The target is a DUF2118 domain-containing protein from Desulfurococcus, or possibly a single domain of it. Its binding site is a set of strands and neighboring loops that carry aromatic, aliphatic and charged side chains.

Target sequence: MSEYIFPEIFVEDVESNRVICVKDSKFILLENTATREECSKHYGSIPYEEVLNYVDLEKPALKRSIIILDKKRNGVALLFPGETPLCLQEVRGRAVFYVGNPERVRKGDLIAYVTTRKNEVRNEYSLCEGFLLAVIDLTWEKPERIVVVASSEQPREIALG

The starting binder is a helical miniprotein of 82 residues: SRRKYSEEEIEEILEELIELLIEVVEDGIKGKRRFAYLSEFLSEEVGRAFVAHYQKVRDGEVDAYDLEAQSDFMEKVREILQ

Modelled complex:
């Protein structure tokens, strides 16, 4: 059984030991002490669960450009510009398990199993359509919840050099 | 229609489900992300059975580290997969 492997998220103007540097119109992943002084832009790696810090929950939309790098995409990353509109879906239950597609959701797709106060298992379905930016685990709360973050807009595919 | 699994495949699936259960129980207490990509490899029936079983473990009705206590769950999964 394969376990879901979470993508790495890079945020515009964030400082980190891992950054994606834009130089001569190329996107280059730099680590640690690599030279960054010639980058026209940089995107710093953040903890996956912190992505909501860069979402305007009222619009809703991204506050900053982000790049999502998934190891399974063979060096291809997805760039979502700042102000990209987002669809957010909260799923709540006594227990919540995300079981949807890790890259995309379609409206009506099964995305979660939840348990109720009656200890029944119920299916939860996507209200969102588009590319999956993140599934945020807030199961430390009572009741447990997750937040599905999706974009209906096509991201820009970029190759890392 | 349903995919048939060999007895060997079923036992491998059960081992993986028990390992996932323990991982979620340990990580869930610490607030780490918990989810599994069950739909890619297993039927909805198995996924729902796993979540129901997890709830029993979380409620203290079943000890996640006691395989005999989990025999009803494992038998239910075997019935689904046969």
């Amino acid at each position: 059984m394969s376990e879901y492997i979470f993508p790495e998220i890079f945020v515009e103007d964030v400082e980190s030991n891992r950054v994606i540097c834009v130089k001569d119109s190329k996107f280059i992943l730099l680590e640690n002490t690599a030279t960054r002084e010639e980058c026209s832009k940089h995107y710093g790696s953040i903890p996956y669960e912190e992505v909501l810090n860069y979402v305007d929950l009222e619009k809703p939309a991204l506050k900053r450009s982000i790049i999502i790098l998934d190891k399974k995409r063979n060096g291809v990353a997805l760039l979502f510009p700042g102000e990209t509109p987002l669809c957010l879906q909260e799923v709540r239950g006594r227990a919540v398990f995300y079981v949807g597609n890790p890259e995309r959701v379609r409206k009506g797709d099964l995305i979660a199993y939840v348990t109720t106060r009656k200890n029944e298992v119920r299916n939860e379905y996507s209200l969102c359509e588009g590319f999956l930016l993140a599934v945020i685990d807030l199961t430390w709360e009572k009741p447990e919840r997750i937040v599905v973050v999706a974009s209906s807009e096509q991201p820009r595919e970029i190759a890392l050099g | 229609s349903r995919r048939k699994y060999s007895e060997e495949e079923i036992e491998e699936i059960l081992e993986e489900l028990i390992e996932l259960l323990i991982e979620v129980v340990e990580d869930g207490i610490k607030g780490k992300r918990r989810f599994a990509y069950l739909s890619e490899f297993l039927s909805e029936e198995v996924g729902r059975a796993f979540v129901a079983h997890y709830q029993k473990v979380r409620d203290g009705e079943v000890d996640a580290y006691d395989l005999e206590a989990q025999s009803d769950f494992m038998e239910k999964v075997r019935e689904i997969l046969q």

All structures and outcomes here are computational, with every change in binding predicted, not measured. Each trial makes one substitution in the parent sequence, the best binder so far.

Trial 1, L to Q at position 42, is disfavored by the calculation. This loop leucine has no stable contact with the target, and glutamine only grazes target M1. The cost may be indirect: contacts rearrange elsewhere, and binder R34 loses its backbone hydrogen bond to target D137.

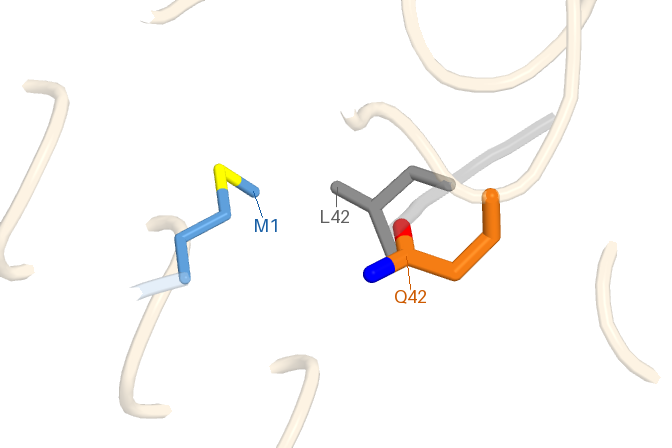
L to Q at position 42 beside target M1, with the old side chain gray, the new one orange and the target blue. These views use one predicted model apiece and draw its polar contacts as dashes; the discussion ignores those that don't recur across predictions.

In trial 2, D to E at position 59 scores below the parent sequence. Both acids form a salt bridge from helix 3 to target R94, but binder V51 loses contact with target V121, and binder Q55 with target R94. The longer side chain may preserve the charge pair at the expense of nearby packing.

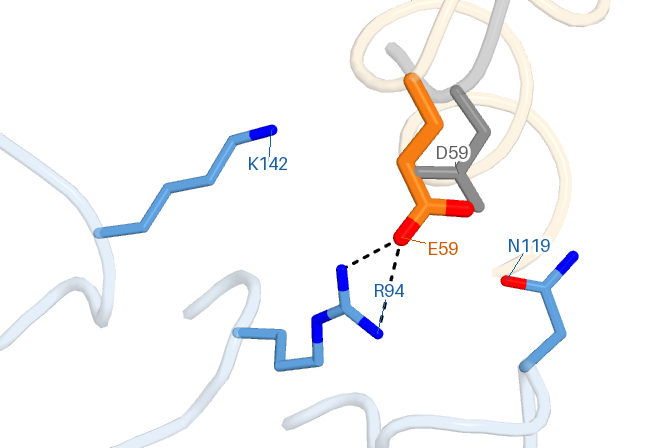
D to E at position 59, with target R94, N119 and K142.

Trial 3, D to L at position 59, is predicted to diminish binding. Leucine cannot form the salt bridge to target R94 and finds no other lasting partner. Together, these two variants suggest that both charge and length matter here.

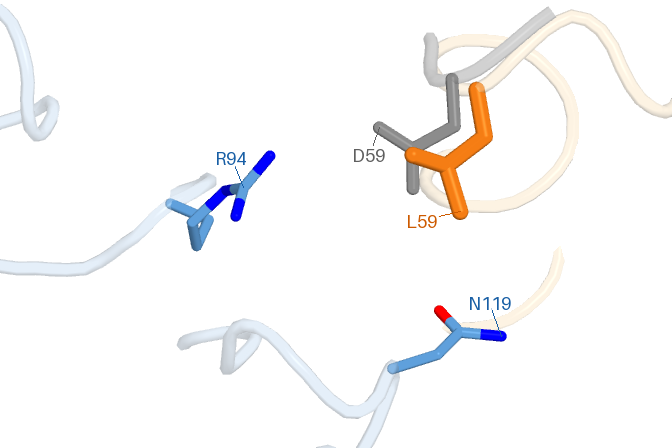
D to L at position 59, with target R94 and N119.

With F to Y at position 35, in trial 4, predicted binding is weaker. The helix 2 phenylalanine nestles against target Y4, F6, Y98 and V135, whereas tyrosine only brushes Y4, F6 and D137. Its hydroxyl is probably hard to accommodate in this largely nonpolar patch.

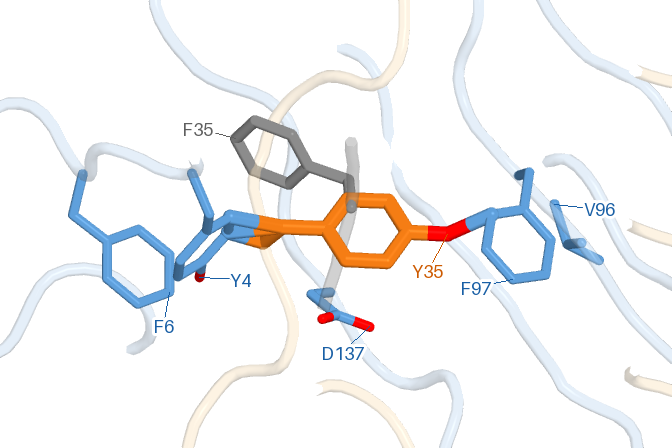
F to Y at position 35 near target Y4, F6 and D137, with the old binder laid onto the new pose.

Trial 5, F to D at position 35, scores far below the parent sequence. The calculation cannot place this variant reliably, so its contacts are unknown. A small, charged side chain is presumably a poor replacement for a ring among the target's aromatics.

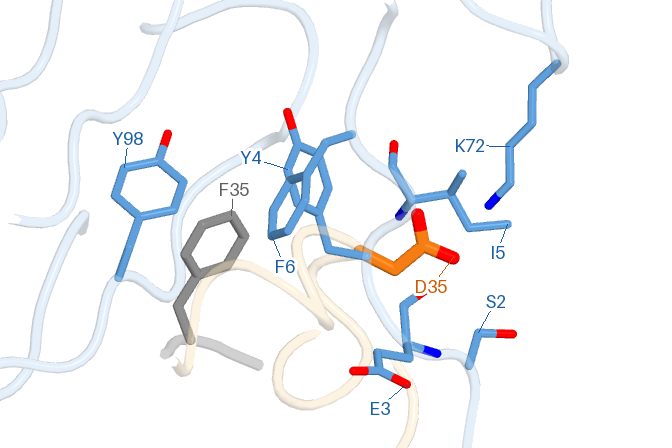
F to D at position 35, overlaid on the earlier pose near target Y4, F6 and Y98.

Trial 6, R to M at position 33, is predicted to boost binding greatly. In helix 2, arginine lies against target F6, Y48 and D137, while methionine lies against Y4 and F6. The binder also shifts: its I29 reaches target F6, and its K32 meets target F97 and hydrogen-bonds to the backbone of V96. Binder R34 gives up target F97, D137 and T139. A flexible, nonpolar side chain plausibly suits the aromatic rings, though the repositioning may contribute too. M33 is carried forward.

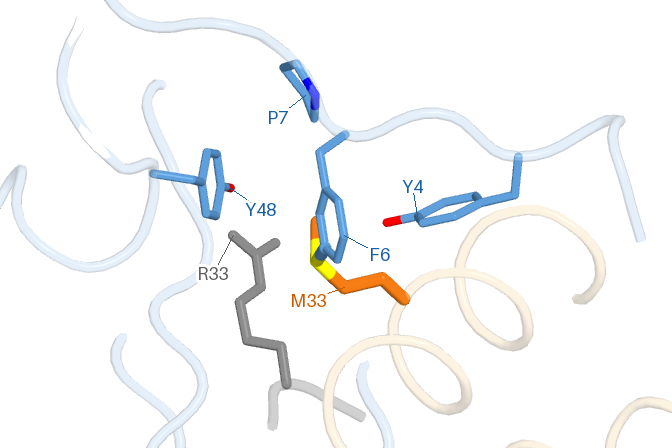
R to M at position 33 near target Y4, F6 and Y48, with the old binder laid onto the new pose.

In trial 7, M to G at position 33 is strongly disfavored by the calculation. No trustworthy model of the complex emerges. Glycine has no side chain to offer target Y4 and F6, and its flexibility may also loosen the helix.

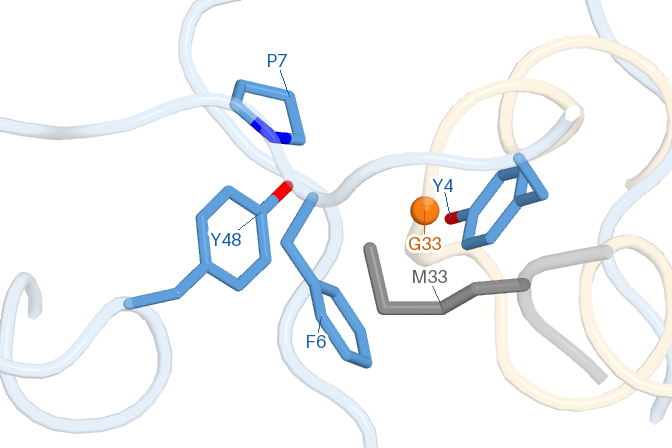
M to G at position 33, overlaid on the earlier pose near target Y4 and F6.

Trial 8 changes E to Y at position 44, and predicted binding is weaker. Tyrosine keeps this helix 3 position in touch with target L110 and Y113 but lacks glutamate's hydrogen bond to N123. The ring apparently does not compensate for that polar contact.

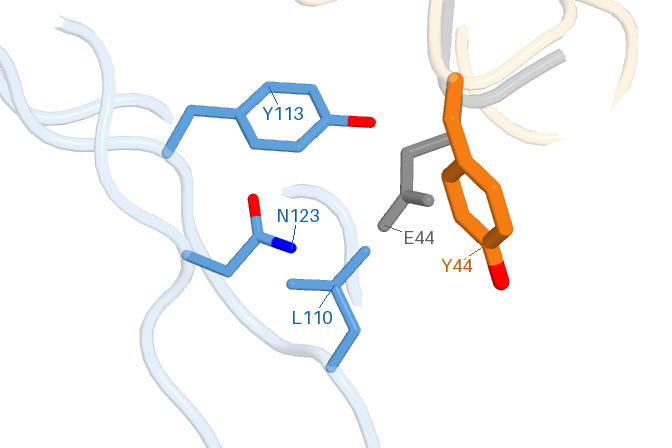
E to Y at position 44, with target L110, Y113 and N123.

F to Y at position 50, in trial 9, scores far below the parent sequence. Either ring rests against target F97 from helix 3, so the contacts do not explain the drop. One possibility is the cost of burying a hydroxyl without a partner.

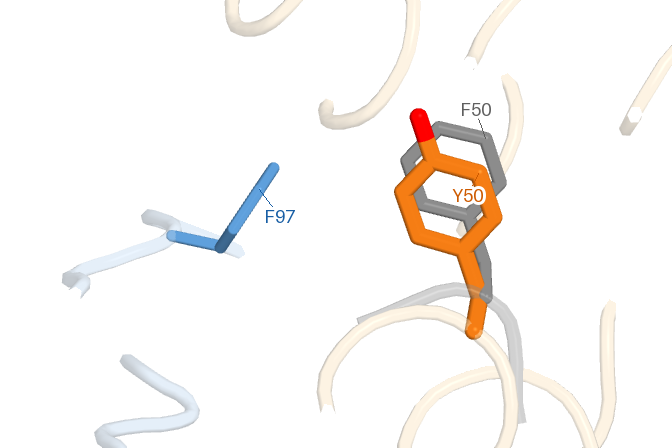
F to Y at position 50, with target F97.

Trial 10, G to P at position 28, is favored by the calculation. Glycine makes no persistent contact, whereas proline sits against target T139, which binder I29 now touches as well. Besides adding packing, proline may stiffen this early part of helix 2. P28 joins M33 in the parent sequence.

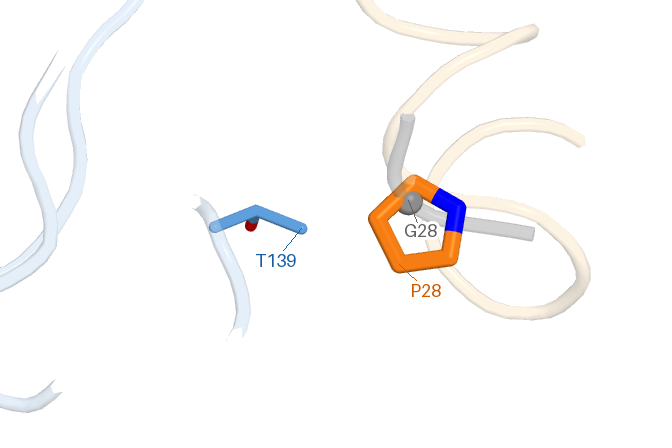
G to P at position 28, with target T139.

In trial 11, R to L at position 58 leaves predicted binding about the same. Helix 3 loses a salt bridge to target E144, and leucine only skims target A95. That bridge seems dispensable, perhaps because binder K32 also pairs with E144. The parent sequence keeps R58.

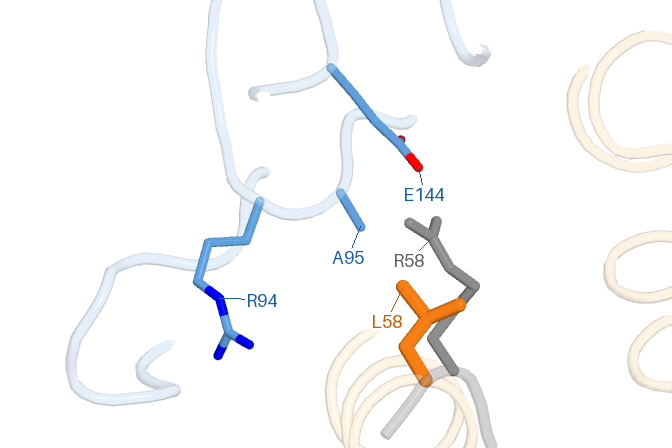
R to L at position 58, with target R94, A95 and E144.

Trial 12, F to W at position 35, is predicted to diminish binding sharply. In the current parent sequence, F35 faces target F97, V99 and Y113. Tryptophan keeps these partners and adds a hydrogen bond to the backbone of target Y98, while binder I29 loses target T139. These modest changes do not account for so large a penalty, though the bigger ring may fit poorly.

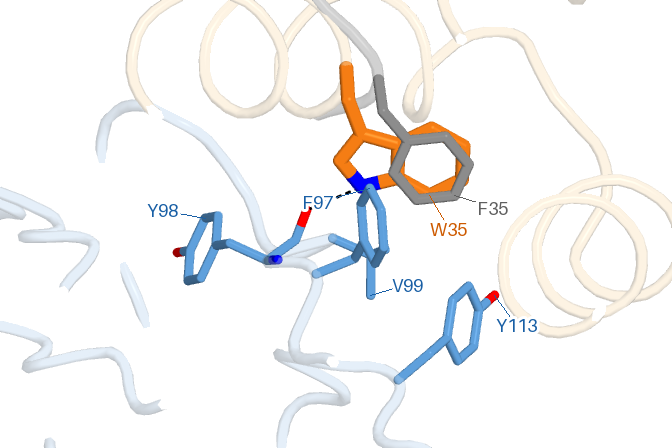
F to W at position 35, with target F97, Y98, V99 and Y113.

For trial 13, F to L at position 50 scores below the parent sequence. Leucine does not maintain the contact with target F97, and binder I29 again loses target T139. Since tyrosine also fares poorly, the position appears to need a ring without a polar tip.

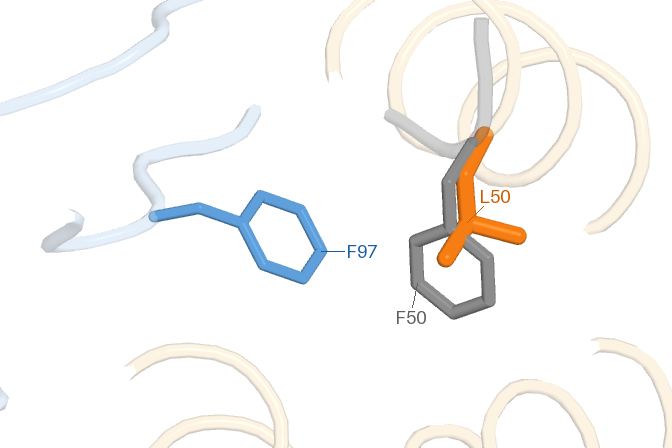
F to L at position 50, with target F97.

Trial 14, K to R at position 32, scores about level with the parent sequence. From helix 2, both residues hydrogen-bond to the backbone of target V96, lie along F97 and form a salt bridge with E144. Arginine touches target T139 where lysine hydrogen-bonds to it. Either long, positive side chain seems adequate, and K32 stays.

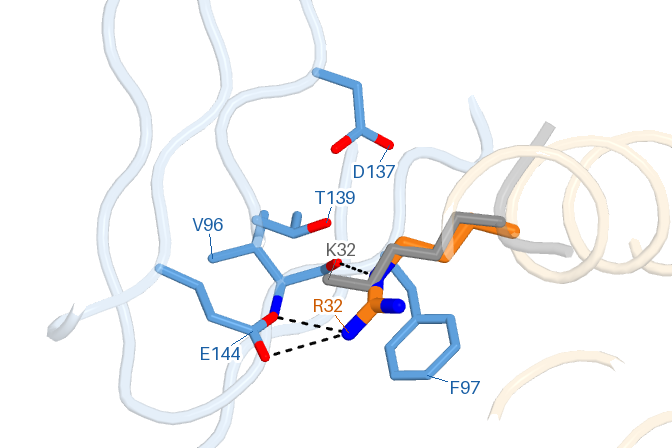
K to R at position 32, with target V96, F97, T139 and E144.

With K to W at position 32, in trial 15, predicted binding is far weaker. The variant's placement is too uncertain to assign contacts. A bulky, neutral ring cannot form the salt bridge to target E144 and probably fits badly where a slender chain reaches the target's backbone.

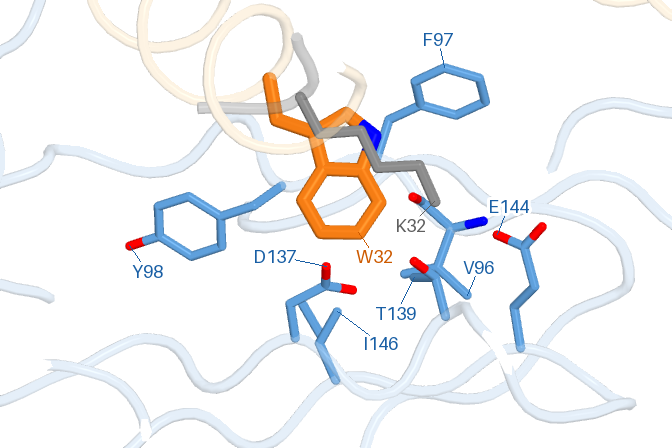
K to W at position 32, overlaid on the earlier pose near target V96, F97 and E144.

Trial 16, I to R at position 29, makes little difference to predicted binding. Isoleucine in helix 2 contacts target F6, T139 and W140, while arginine only grazes F6, E49 and W140. Binder K32 loses its hydrogen bond to target T139, but binder R58 gains one to the backbone of target R94, which may offset the losses. I29 is retained.

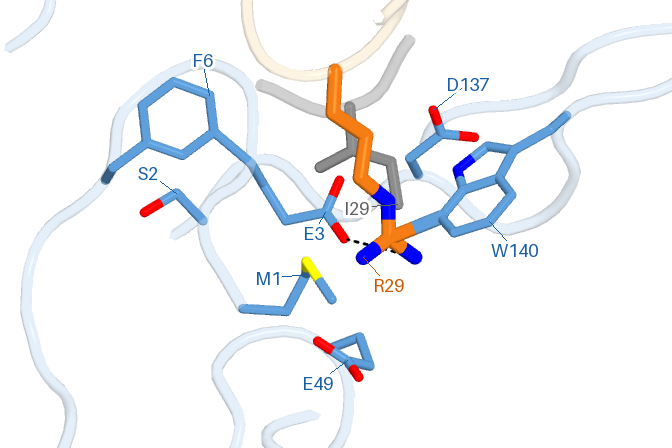
I to R at position 29, with target F6, E49 and W140.

The best design combines R to M at position 33 with G to P at position 28. It scores far above the start, and its interface is predicted with confidence.

Final sequence: SRRKYSEEEIEEILEELIELLIEVVEDPIKGKMRFAYLSEFLSEEVGRAFVAHYQKVRDGEVDAYDLEAQSDFMEKVREILQ

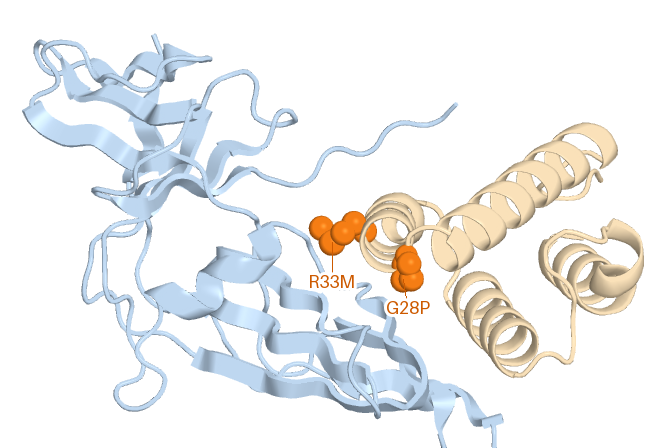
The whole final complex, with the target pale blue, the binder pale orange and the substituted P28 and M33 as orange spheres.

The predictions favor a binder that covers the target's aromatic residues with closely fitted nonpolar side chains. Target F97 is central, meeting binder V24, K32, F35, F50, V51 and Y54. Phenylalanine is preferred at positions 35 and 50, methionine at 33 against target Y4 and F6, and proline at 28 against target T139.

Around this core, the predictions favor specific polar partners: lysine or arginine at position 32 for target E144 and the V96 backbone, glutamate at 44 for target N123, and aspartate at 59 for target R94. Binder positions 29 and 58 each tolerate the one alternative tried.

The calculation argues against adding a hydroxyl to either phenylalanine, placing a negative charge or a larger ring at position 35, or removing the ring at 50. It also disfavors glycine at 33, tryptophan at 32, glutamine at 42, tyrosine at 44, and a longer or uncharged side chain at 59.